Designing an antibody Fv against PilT

The starting design is an antibody Fv that sits against the twitching motility protein PilT from Gammaproteobacteria, mainly through its heavy-chain loops. All structures and binding changes here come from computational modelling of the interface, and none is measured.

Target, possibly one domain of the protein: MKRLLLDTHALLWWLIDDACLGANAKRQIADPSNAVYVSAASIWEISIKQALGKLTLPEDIFTIIEAEDFLPLPMDAFHCQQAGQLPPHHQDPFDRMLIAQAQAEGLTLISADAVFPQYGIRVADARR

Starting design: VH: EVQLVQSGAEVKKPGESLKISCKGSGYRSGMRIIGWVRQMPGKGLEWMGIIFTYNSNTRYSPSFQGQVTISADKSISTAYLQWSSLKASDTAMYYCARSRSVLILLLHFNYWGQGTLVTVSS VL: QSVLTQPPSVSGAPGQRVTISCTGSSSNIGAGAEVHWYQQLPGTAPKLLIYGDNNRPSGVPDRFSGSKSGTSASLAITGLQSEDEADYYCQSVDSSTGYLVFGGGTKLTVL

Structure prediction before any mutation:
């Protein structure tokens, strides 16, 4: 049993069957014995980018996400404080939140971002 | 493993009603997008319509709008294709298919049912 | 009549390369819509062969490839084998309506 956190791109690639999501990553997400988390930070990022017209997604993307068998991961004050204190390897506040949550909750982050391993968290490559 | 299992072959007369089914299994998520495709004897594939199972919205090909009804019951992971009054010209193989993409503009059918042969003759 | 135009048949000898064309319009392939390909072996359901123009699902050999240019797409099969004898269909989506569109199909014969 693995405890996985999807970064926002991995979540979207999963939902649209994008070829960027690798076969091993797909297999881990599809495995019902794995706990797969989706952070409130990803929900926030998608909501903002969709409102700005920066994402091509269905209007009801959040209903779609809720229909998936994912575990919601709320943000708390500790996550927020830790995200603010991260070394400045990464500038995107949504990604910094995901890193902080992966650290705090002991989750393996599924991501294609080459910067995330620099934080010493466990990263499964989303492209493989 | 993902499977789509369709109901068995049907022999019907013109004017009769029919509801055929497509039951899915082996996927983590719900049914996502289920499509129906007709293949008349010796002919190619024709898209009939799709259902977005997470909200029950449907989209029909113009050729099939008003001719069939597509529905789903998420509680049993089953999609349906239904005619209120069959015609002899409805004789064909009918496939259900599942898309992993939730975007219609990127829609491709990753998994297909085995087909349901419908024969309508007097 | 299909919205996407494919040749009705193509043939090749074992080991050769064949291509199957799929011609659309400015509202589908020409608008940048993705092209997907299905293989239908005799007496069986279709199977996804290529998606997103050029991506192979797990289990599809790399001798199958796709490409797209302008209003047309192409499926290439290299190292042709007898088991490749099947019907091949392209599929896309009309960008303005969101309707799925299929090609009329191409019968591949291996000589």
């Amino acid at each position: 049993m693995k405890r996985l956190l999807l970064d926002t791109h991995a979540l979207l690639w999963w939902l649209i069957d994008d070829a960027c999501l690798g076969a091993n990553a797909k297999r881990q997400i599809a495995d019902p014995s794995n706990a797969v988390y989706v952070s409130a930070a990803s929900i926030w990022e998608i909501s903002i980018k969709q409102a700005l017209g920066k994402l091509t997604l269905p209007e009801d993307i959040f209903t779609i996400i809720e229909a998936e068998d994912f575990l919601p991961l709320p943000m708390d004050a500790f996550h927020c404080q830790q995200a603010g204190q991260l070394p400045p390897h990464h500038q995107d506040p949504f990604d910094r939140m995901l890193i902080a949550q992966a650290q705090a909750e002991g989750l393996t982050l599924i991501s294609a971002d080459a910067v995330f391993p620099q934080y010493g968290i466990r990263v499964a490559d989303a492209r493989r | 493993e993902v499977q789509l299992v369709q109901s068995g072959a049907e022999v019907k007369k013109p004017g009769e009603s029919l509801k055929i089914s497509c039951k899915g299994s082996g996927y983590r998520s719900g049914m996502r997008i289920i499509g129906w495709v007709r293949q008349m004897p010796g002919k190619g594939l024709e898209w009939m319509g799709i259902i977005f199972t997470y909200n029950s919205n449907t989209r029909y090909s113009p050729s099939f709008q008003g001719q069939v009804t597509i529905s789903a019951d998420k509680s049993i992971s089953t999609a349906y294709l239904q005619w209120s009054s069959l015609k002899a010209s409805d004789t064909a193989m009918y496939y259900c298919a599942r898309s992993r993409s939730v975007l219609i503009l990127l829609l491709h059918f990753n998994y297909w049912g085995q087909g349901t042969l419908v024969t309508v003759s007097s | 009549q299909s919205v996407l135009t494919q040749p009705p048949s193509v043939s090749g000898a074992p080991g050769q390369r064949v291509t199957i064309s799929c011609t659309g319009s400015s509202s589908n392939i020409g608008a940048g819509a993705e092209v997907h390909w299905y293989q239908q072996l005799p007496g069986t359901a279709p199977k996804l062969l290529i998606y997103g123009d050029n991506n192979r699902p797990s289990g599809v050999p790399d001798r199958f490839s796709g490409s797209k240019s302008g209003t047309s797409a192409s499926l290439a099969i290299t190292g042709l084998q007898s088991e490749d004898e099947a019907d091949y269909y392209c599929q896309s989506v009309d960008s303005s309506t969101g309707y799925l569109v299929f090609g009329g199909g191409t019968k591949l014969t291996v000589l």

Binder residues are marked HC (heavy chain) or LC (light chain), and unmarked residues belong to the target. Numbering runs sequentially along each chain.

CDR-H3 follows the target from Trp14 to Asp17. HC Arg100, His108 and Asn110 surround Asp17, while HC Ser101 and Val102 hydrogen-bond to the neighbouring backbone. In CDR-H1, HC Arg28 bonds to the backbone of Ile29, Asp31, Asn34 and Asp69, and HC Arg32 pairs with Glu68. The light chain rests against Ala19. This design is the first baseline, against which a variant is built and compared.

The first variant is HC N57D/H108R. HC Asn57, in CDR-H2, has no lasting target contact, while HC His108 hydrogen-bonds to Asp17. The prediction is that the pair strengthens binding. HC Arg108 forms a salt bridge with Asp17 and bonds to its backbone, whereas HC Asp57 stays clear of the target. Charge pairing is a plausible reason, though neither substitution is tested alone. Both enter the baseline.

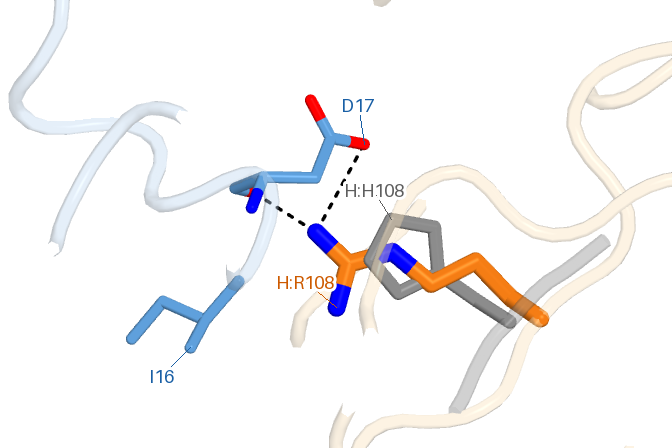
HC H108R beside Ile16 and Asp17, with the old side chain gray, the new one orange and target residues blue. Dashes in these pictures mark polar contacts in a single prediction; the text counts only contacts that most of the models share.

Next, HC R108V with LC S58L replaces that partner of Asp17 and a CDR-L2 serine outside the interface. In the model, this seems to hurt binding badly. The Fv can no longer be placed reliably. Valine is short and nonpolar, so it probably leaves the aspartate poorly served.

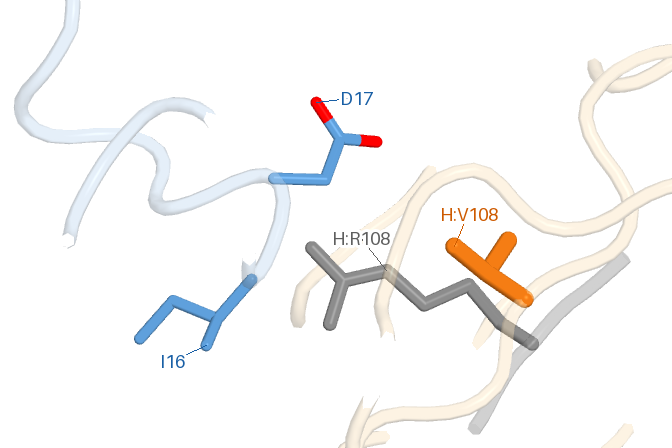
HC R108V with Ile16 and Asp17.

HC S29D/R32Y comes with LC Y51P. HC Ser29 grazes Trp14 and Glu68, HC Arg32 holds Glu68 and the backbone of Trp14 and Leu15, and framework LC Tyr51 covers Ala19. These substitutions yield a looser predicted binder. The new tyrosine and proline both lose contact, and HC Asp29 lies near Glu68 and Asp69. Removing a salt bridge while adding an acid likely suits this acidic patch poorly.

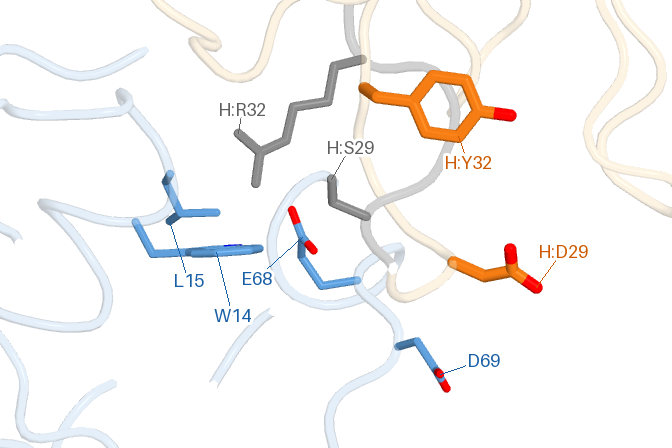
HC S29D/R32Y with Trp14, Leu15, Glu68 and Asp69.

HC S29G/R100N/R108H changes the same serine and both arginines that pair with Asp17. This form is expected to grip the target about as tightly as the baseline, which is kept. HC Asn100 still touches Asp17, and HC His108 hydrogen-bonds to it. The salt bridges thus appear dispensable in this combination, perhaps because removing HC Arg100 also relieves repulsion from nearby Lys26.

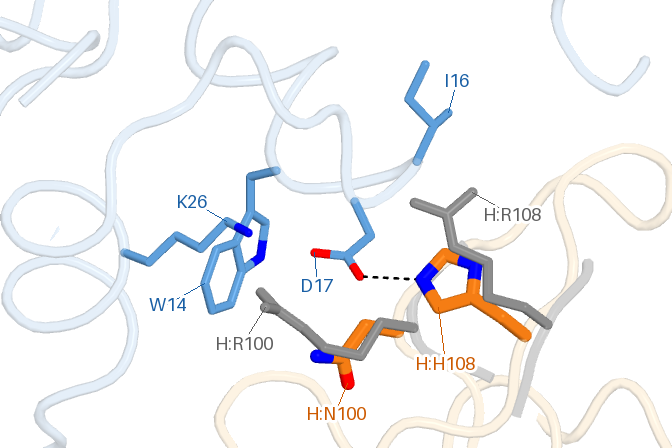
HC R100N/R108H with Trp14, Ile16, Asp17 and Lys26.

In HC R28N/L103D, the outgoing arginine holds its network of backbone bonds, and the leucine lies against Ile16, Leu57 and Pro58. The prediction is that binding weakens greatly, and no dependable complex emerges. Asparagine is probably too short to span that network, and aspartate would put charge against a hydrophobic surface.

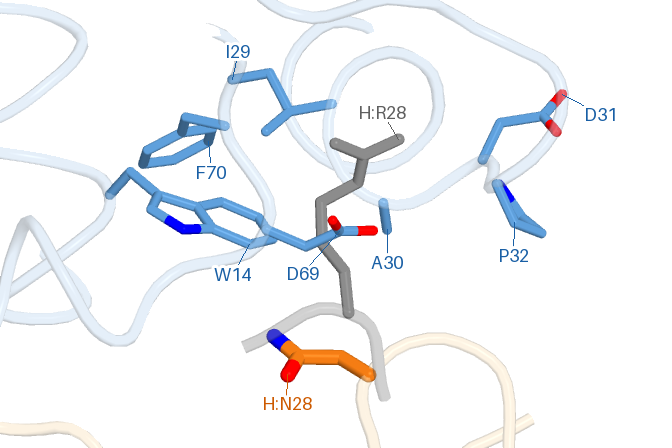
HC R28N laid onto the baseline's pose, with Ile29, Ala30, Asp31 and Asp69.

HC S29R/L106Y/N110L replaces the serine near Glu68, a leucine touching Ile16 and an asparagine bonded to Asp17. By computation, the set seems to hurt binding severely. The binding geometry becomes uncertain, so crowding by larger side chains and the loss of a polar partner for Asp17 are only possibilities.

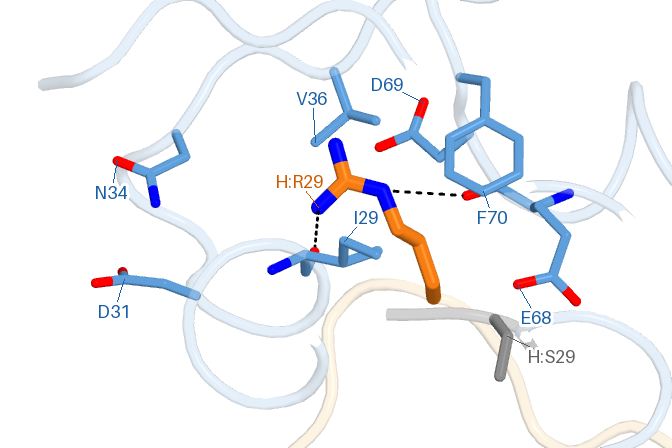
HC S29R with Ile29, Asp31, Glu68 and Asp69.

HC L103I with LC Y51M alters the leucine on the Ile16, Leu57 and Pro58 patch and the tyrosine on Ala19. Applied to the baseline, they yield a looser modelled binder. Both new residues keep the same partners, so the contacts do not explain the result.

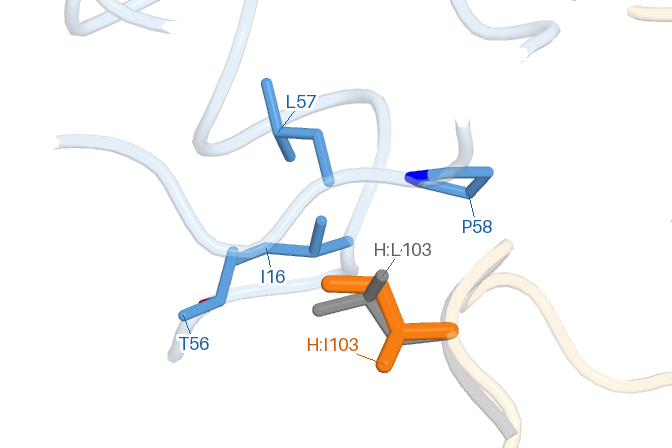
HC L103I with Ile16, Thr56, Leu57 and Pro58.

HC S29R/S101I enlarges two serines, the first beside Glu68 and the second tucked against Ile16 and bonded to its backbone. This form is predicted to grip far less tightly, and it finds no convincing position on the target. Isoleucine lacks serine's hydroxyl, which may matter. Both variants containing HC S29R fare alike, casting suspicion on that substitution without isolating it.

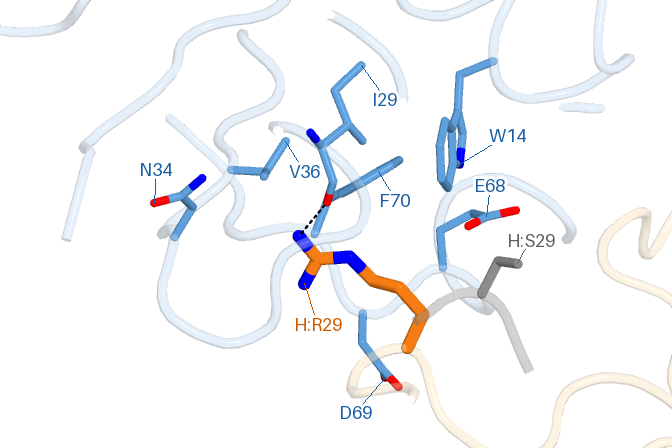
HC S29R with Trp14, Val36, Glu68 and Asp69.

HC R28H/R32I with LC Y51N exchanges both backbone-binding arginines of CDR-H1 and the tyrosine on Ala19. The expectation is that this weakens binding. HC His28 settles against Ala30, Val36, Asp69 and Phe70, HC Ile32 meets Ala67, and LC Asn51 only brushes Asp17. These contacts, and new bonds elsewhere, apparently fail to repay the arginines' hydrogen bonds and the Glu68 salt bridge.

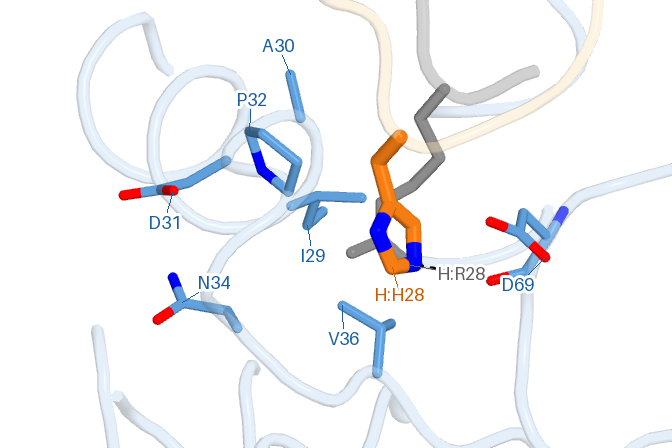
HC R28H with Ile29, Ala30, Val36 and Asp69.

HC S29G/G30S/F52L changes the serine skirting Trp14 and Glu68, plus a neighbouring glycine and a CDR-H2 phenylalanine that both lack stable target contacts. In the model, it seems to help binding. The backbone of HC Gly29 now bonds to Asp69. HC Ser30 makes a backbone-to-backbone bond with helical Ala67 and also bonds to Glu68, while HC Leu52 remains out of contact. Moving the flexible glycine may let CDR-H1 fit the helix end more closely. All three substitutions join the baseline.

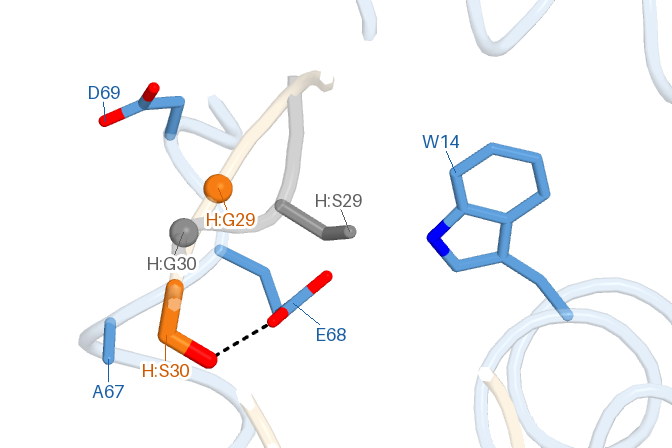
HC S29G/G30S with Trp14, Ala67, Glu68 and Asp69.

HC S101T/N110R with LC N55L replaces residues touching Ile16, Asp17 and Ala19, respectively. The combination yields a looser computed binder. HC Thr101 preserves serine's contacts, but HC Arg110 leaves Asp17, LC Leu55 scarcely reaches Ala19, and HC Leu106 loses Ile16. Extra positive charge seems of little use unless the side chain can engage the acid.

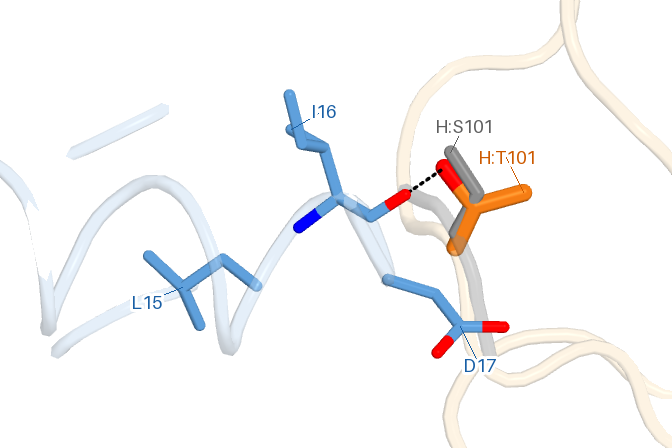
HC S101T with Leu15, Ile16 and Asp17.

In HC Y54V with LC N55M, the CDR-H2 tyrosine lies across Asp60 and Ile64, and the asparagine meets Ala19. This form is predicted to grip less tightly. LC Met55 retains Ala19, but HC Val54 reaches only Thr63, and HC Ser30 loses its bond to Glu68. Valine probably covers too little of this surface.

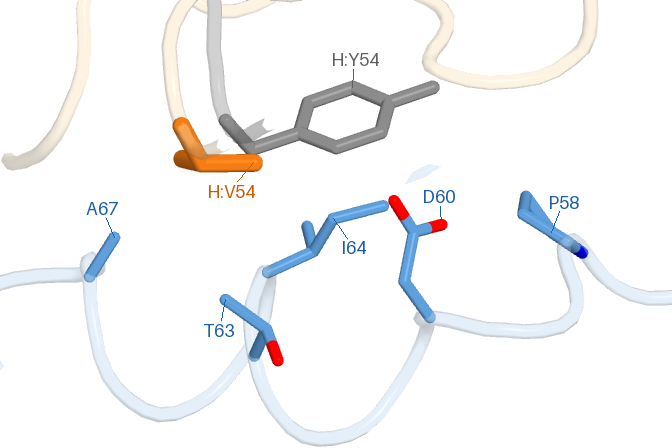
HC Y54V with Asp60, Thr63 and Ile64.

HC L107A with LC G98L changes positions in CDR-H3 and CDR-L3 that make no persistent target contact. The prediction is that the pair strengthens binding, and it enters the baseline. Neither new residue engages the target. Elsewhere, HC Arg28 gains contact with Ala30 and HC Tyr54 with Thr63, while some hydrogen bonds disappear. An indirect effect on loop shape is possible, but the contacts give no clear explanation.

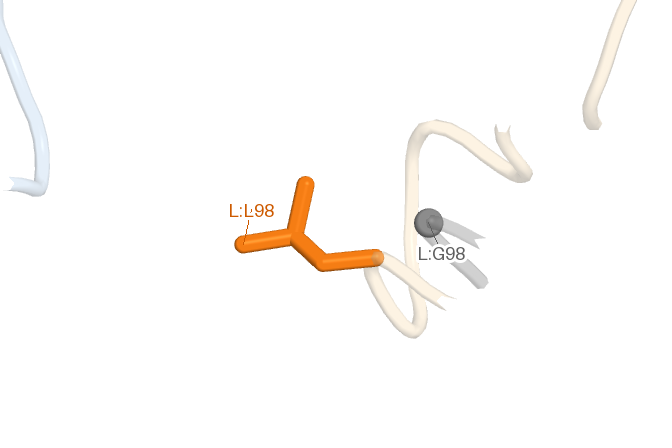
LC G98L, with no target residue near enough to draw.

HC R100K/S101G replaces an arginine that pairs with Asp17 and now bonds to the Trp14 backbone, along with the serine bonded to Ile16. By computation, this seems to hurt binding. HC Lys100 keeps the salt bridge but loses Trp14 and sits near the like-charged Lys26, while HC Gly101 loses the Ile16 bond. Charge alone apparently cannot replace these bonds to the backbone.

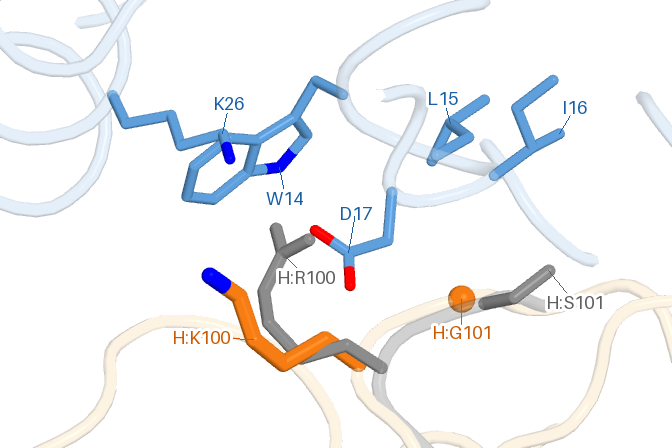
HC R100K/S101G with Trp14, Ile16, Asp17 and Lys26.

HC Y54V/R108E changes the tyrosine spanning Asp60, Thr63 and Ile64 and an arginine paired with Asp17. Together they yield a far looser predicted binder. HC Val54 keeps Thr63 and Ile64 but loses Asp60, and HC Glu108 puts negative charge beside Asp17. That repulsion may explain why the loss is larger than in the earlier HC Y54V variant.

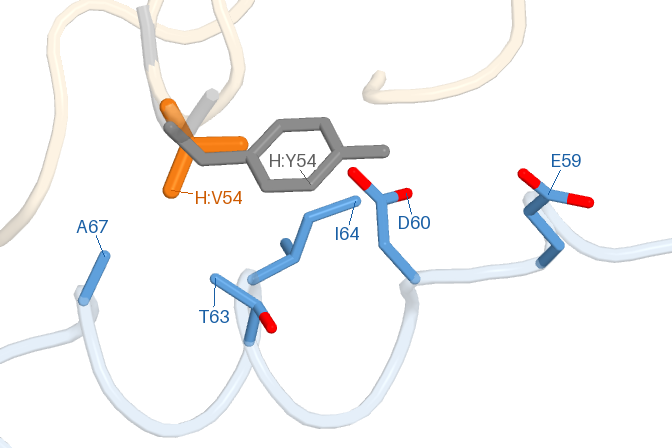
HC Y54V with Glu59, Asp60, Thr63 and Ile64.

HC R32G/L106G/R108K replaces partners of Glu68, Ile16 and Asp17, respectively. This form is expected to grip much less tightly. HC Lys108 retains the salt bridge and backbone bond, but HC Gly32 loses contact and HC Gly106 only skims the target. Removal of those two side chains is the likelier cause.

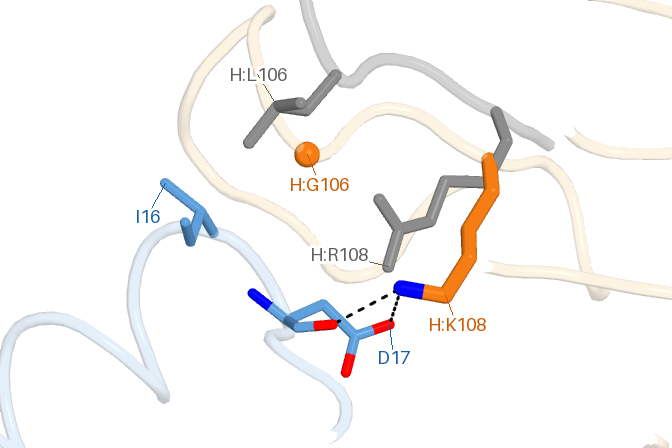
HC L106G/R108K with Ile16 and Asp17.

The best design overall carries HC S29G/G30S/F52L/N57D/L107A/H108R and LC G98L. It is predicted to bind far better than the start, with a confidently modelled interface.

Final design: VH: EVQLVQSGAEVKKPGESLKISCKGSGYRGSMRIIGWVRQMPGKGLEWMGIILTYNSDTRYSPSFQGQVTISADKSISTAYLQWSSLKASDTAMYYCARSRSVLILLARFNYWGQGTLVTVSS VL: QSVLTQPPSVSGAPGQRVTISCTGSSSNIGAGAEVHWYQQLPGTAPKLLIYGDNNRPSGVPDRFSGSKSGTSASLAITGLQSEDEADYYCQSVDSSTLYLVFGGGTKLTVL

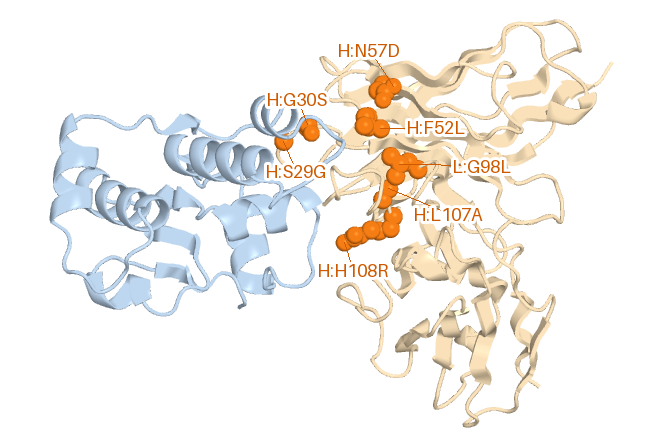
The whole final complex, with the target pale blue, the binder pale orange and side chains that differ from the start as orange spheres.

Against PilT, the predictions favor hydrogen-bond donors and positive charges placed to meet both acidic side chains and exposed backbone. In CDR-H1, that means arginine at HC 28 and 32, with glycine at HC 29 and serine at HC 30 beside Ala67 to Asp69. Around Asp17 they favor HC Arg100, Arg108 and Asn110, although asparagine at HC 100 with histidine at HC 108 is tolerated in one combination. They also favor a small hydroxyl side chain at HC 101, the hydrophobic HC Val102, Leu103 and Leu106 along Leu15 and Ile16, and tyrosines at HC 54 and LC 51.

Because the substitutions come in groups, preferences at single positions remain inferences. With that caution, the predictions argue against acidic or nonpolar residues facing Asp17, a bulky or acidic residue at HC 29, charge at HC 103, and shortening the side chains that reach Glu68, Ile16 and the backbone around Asp31.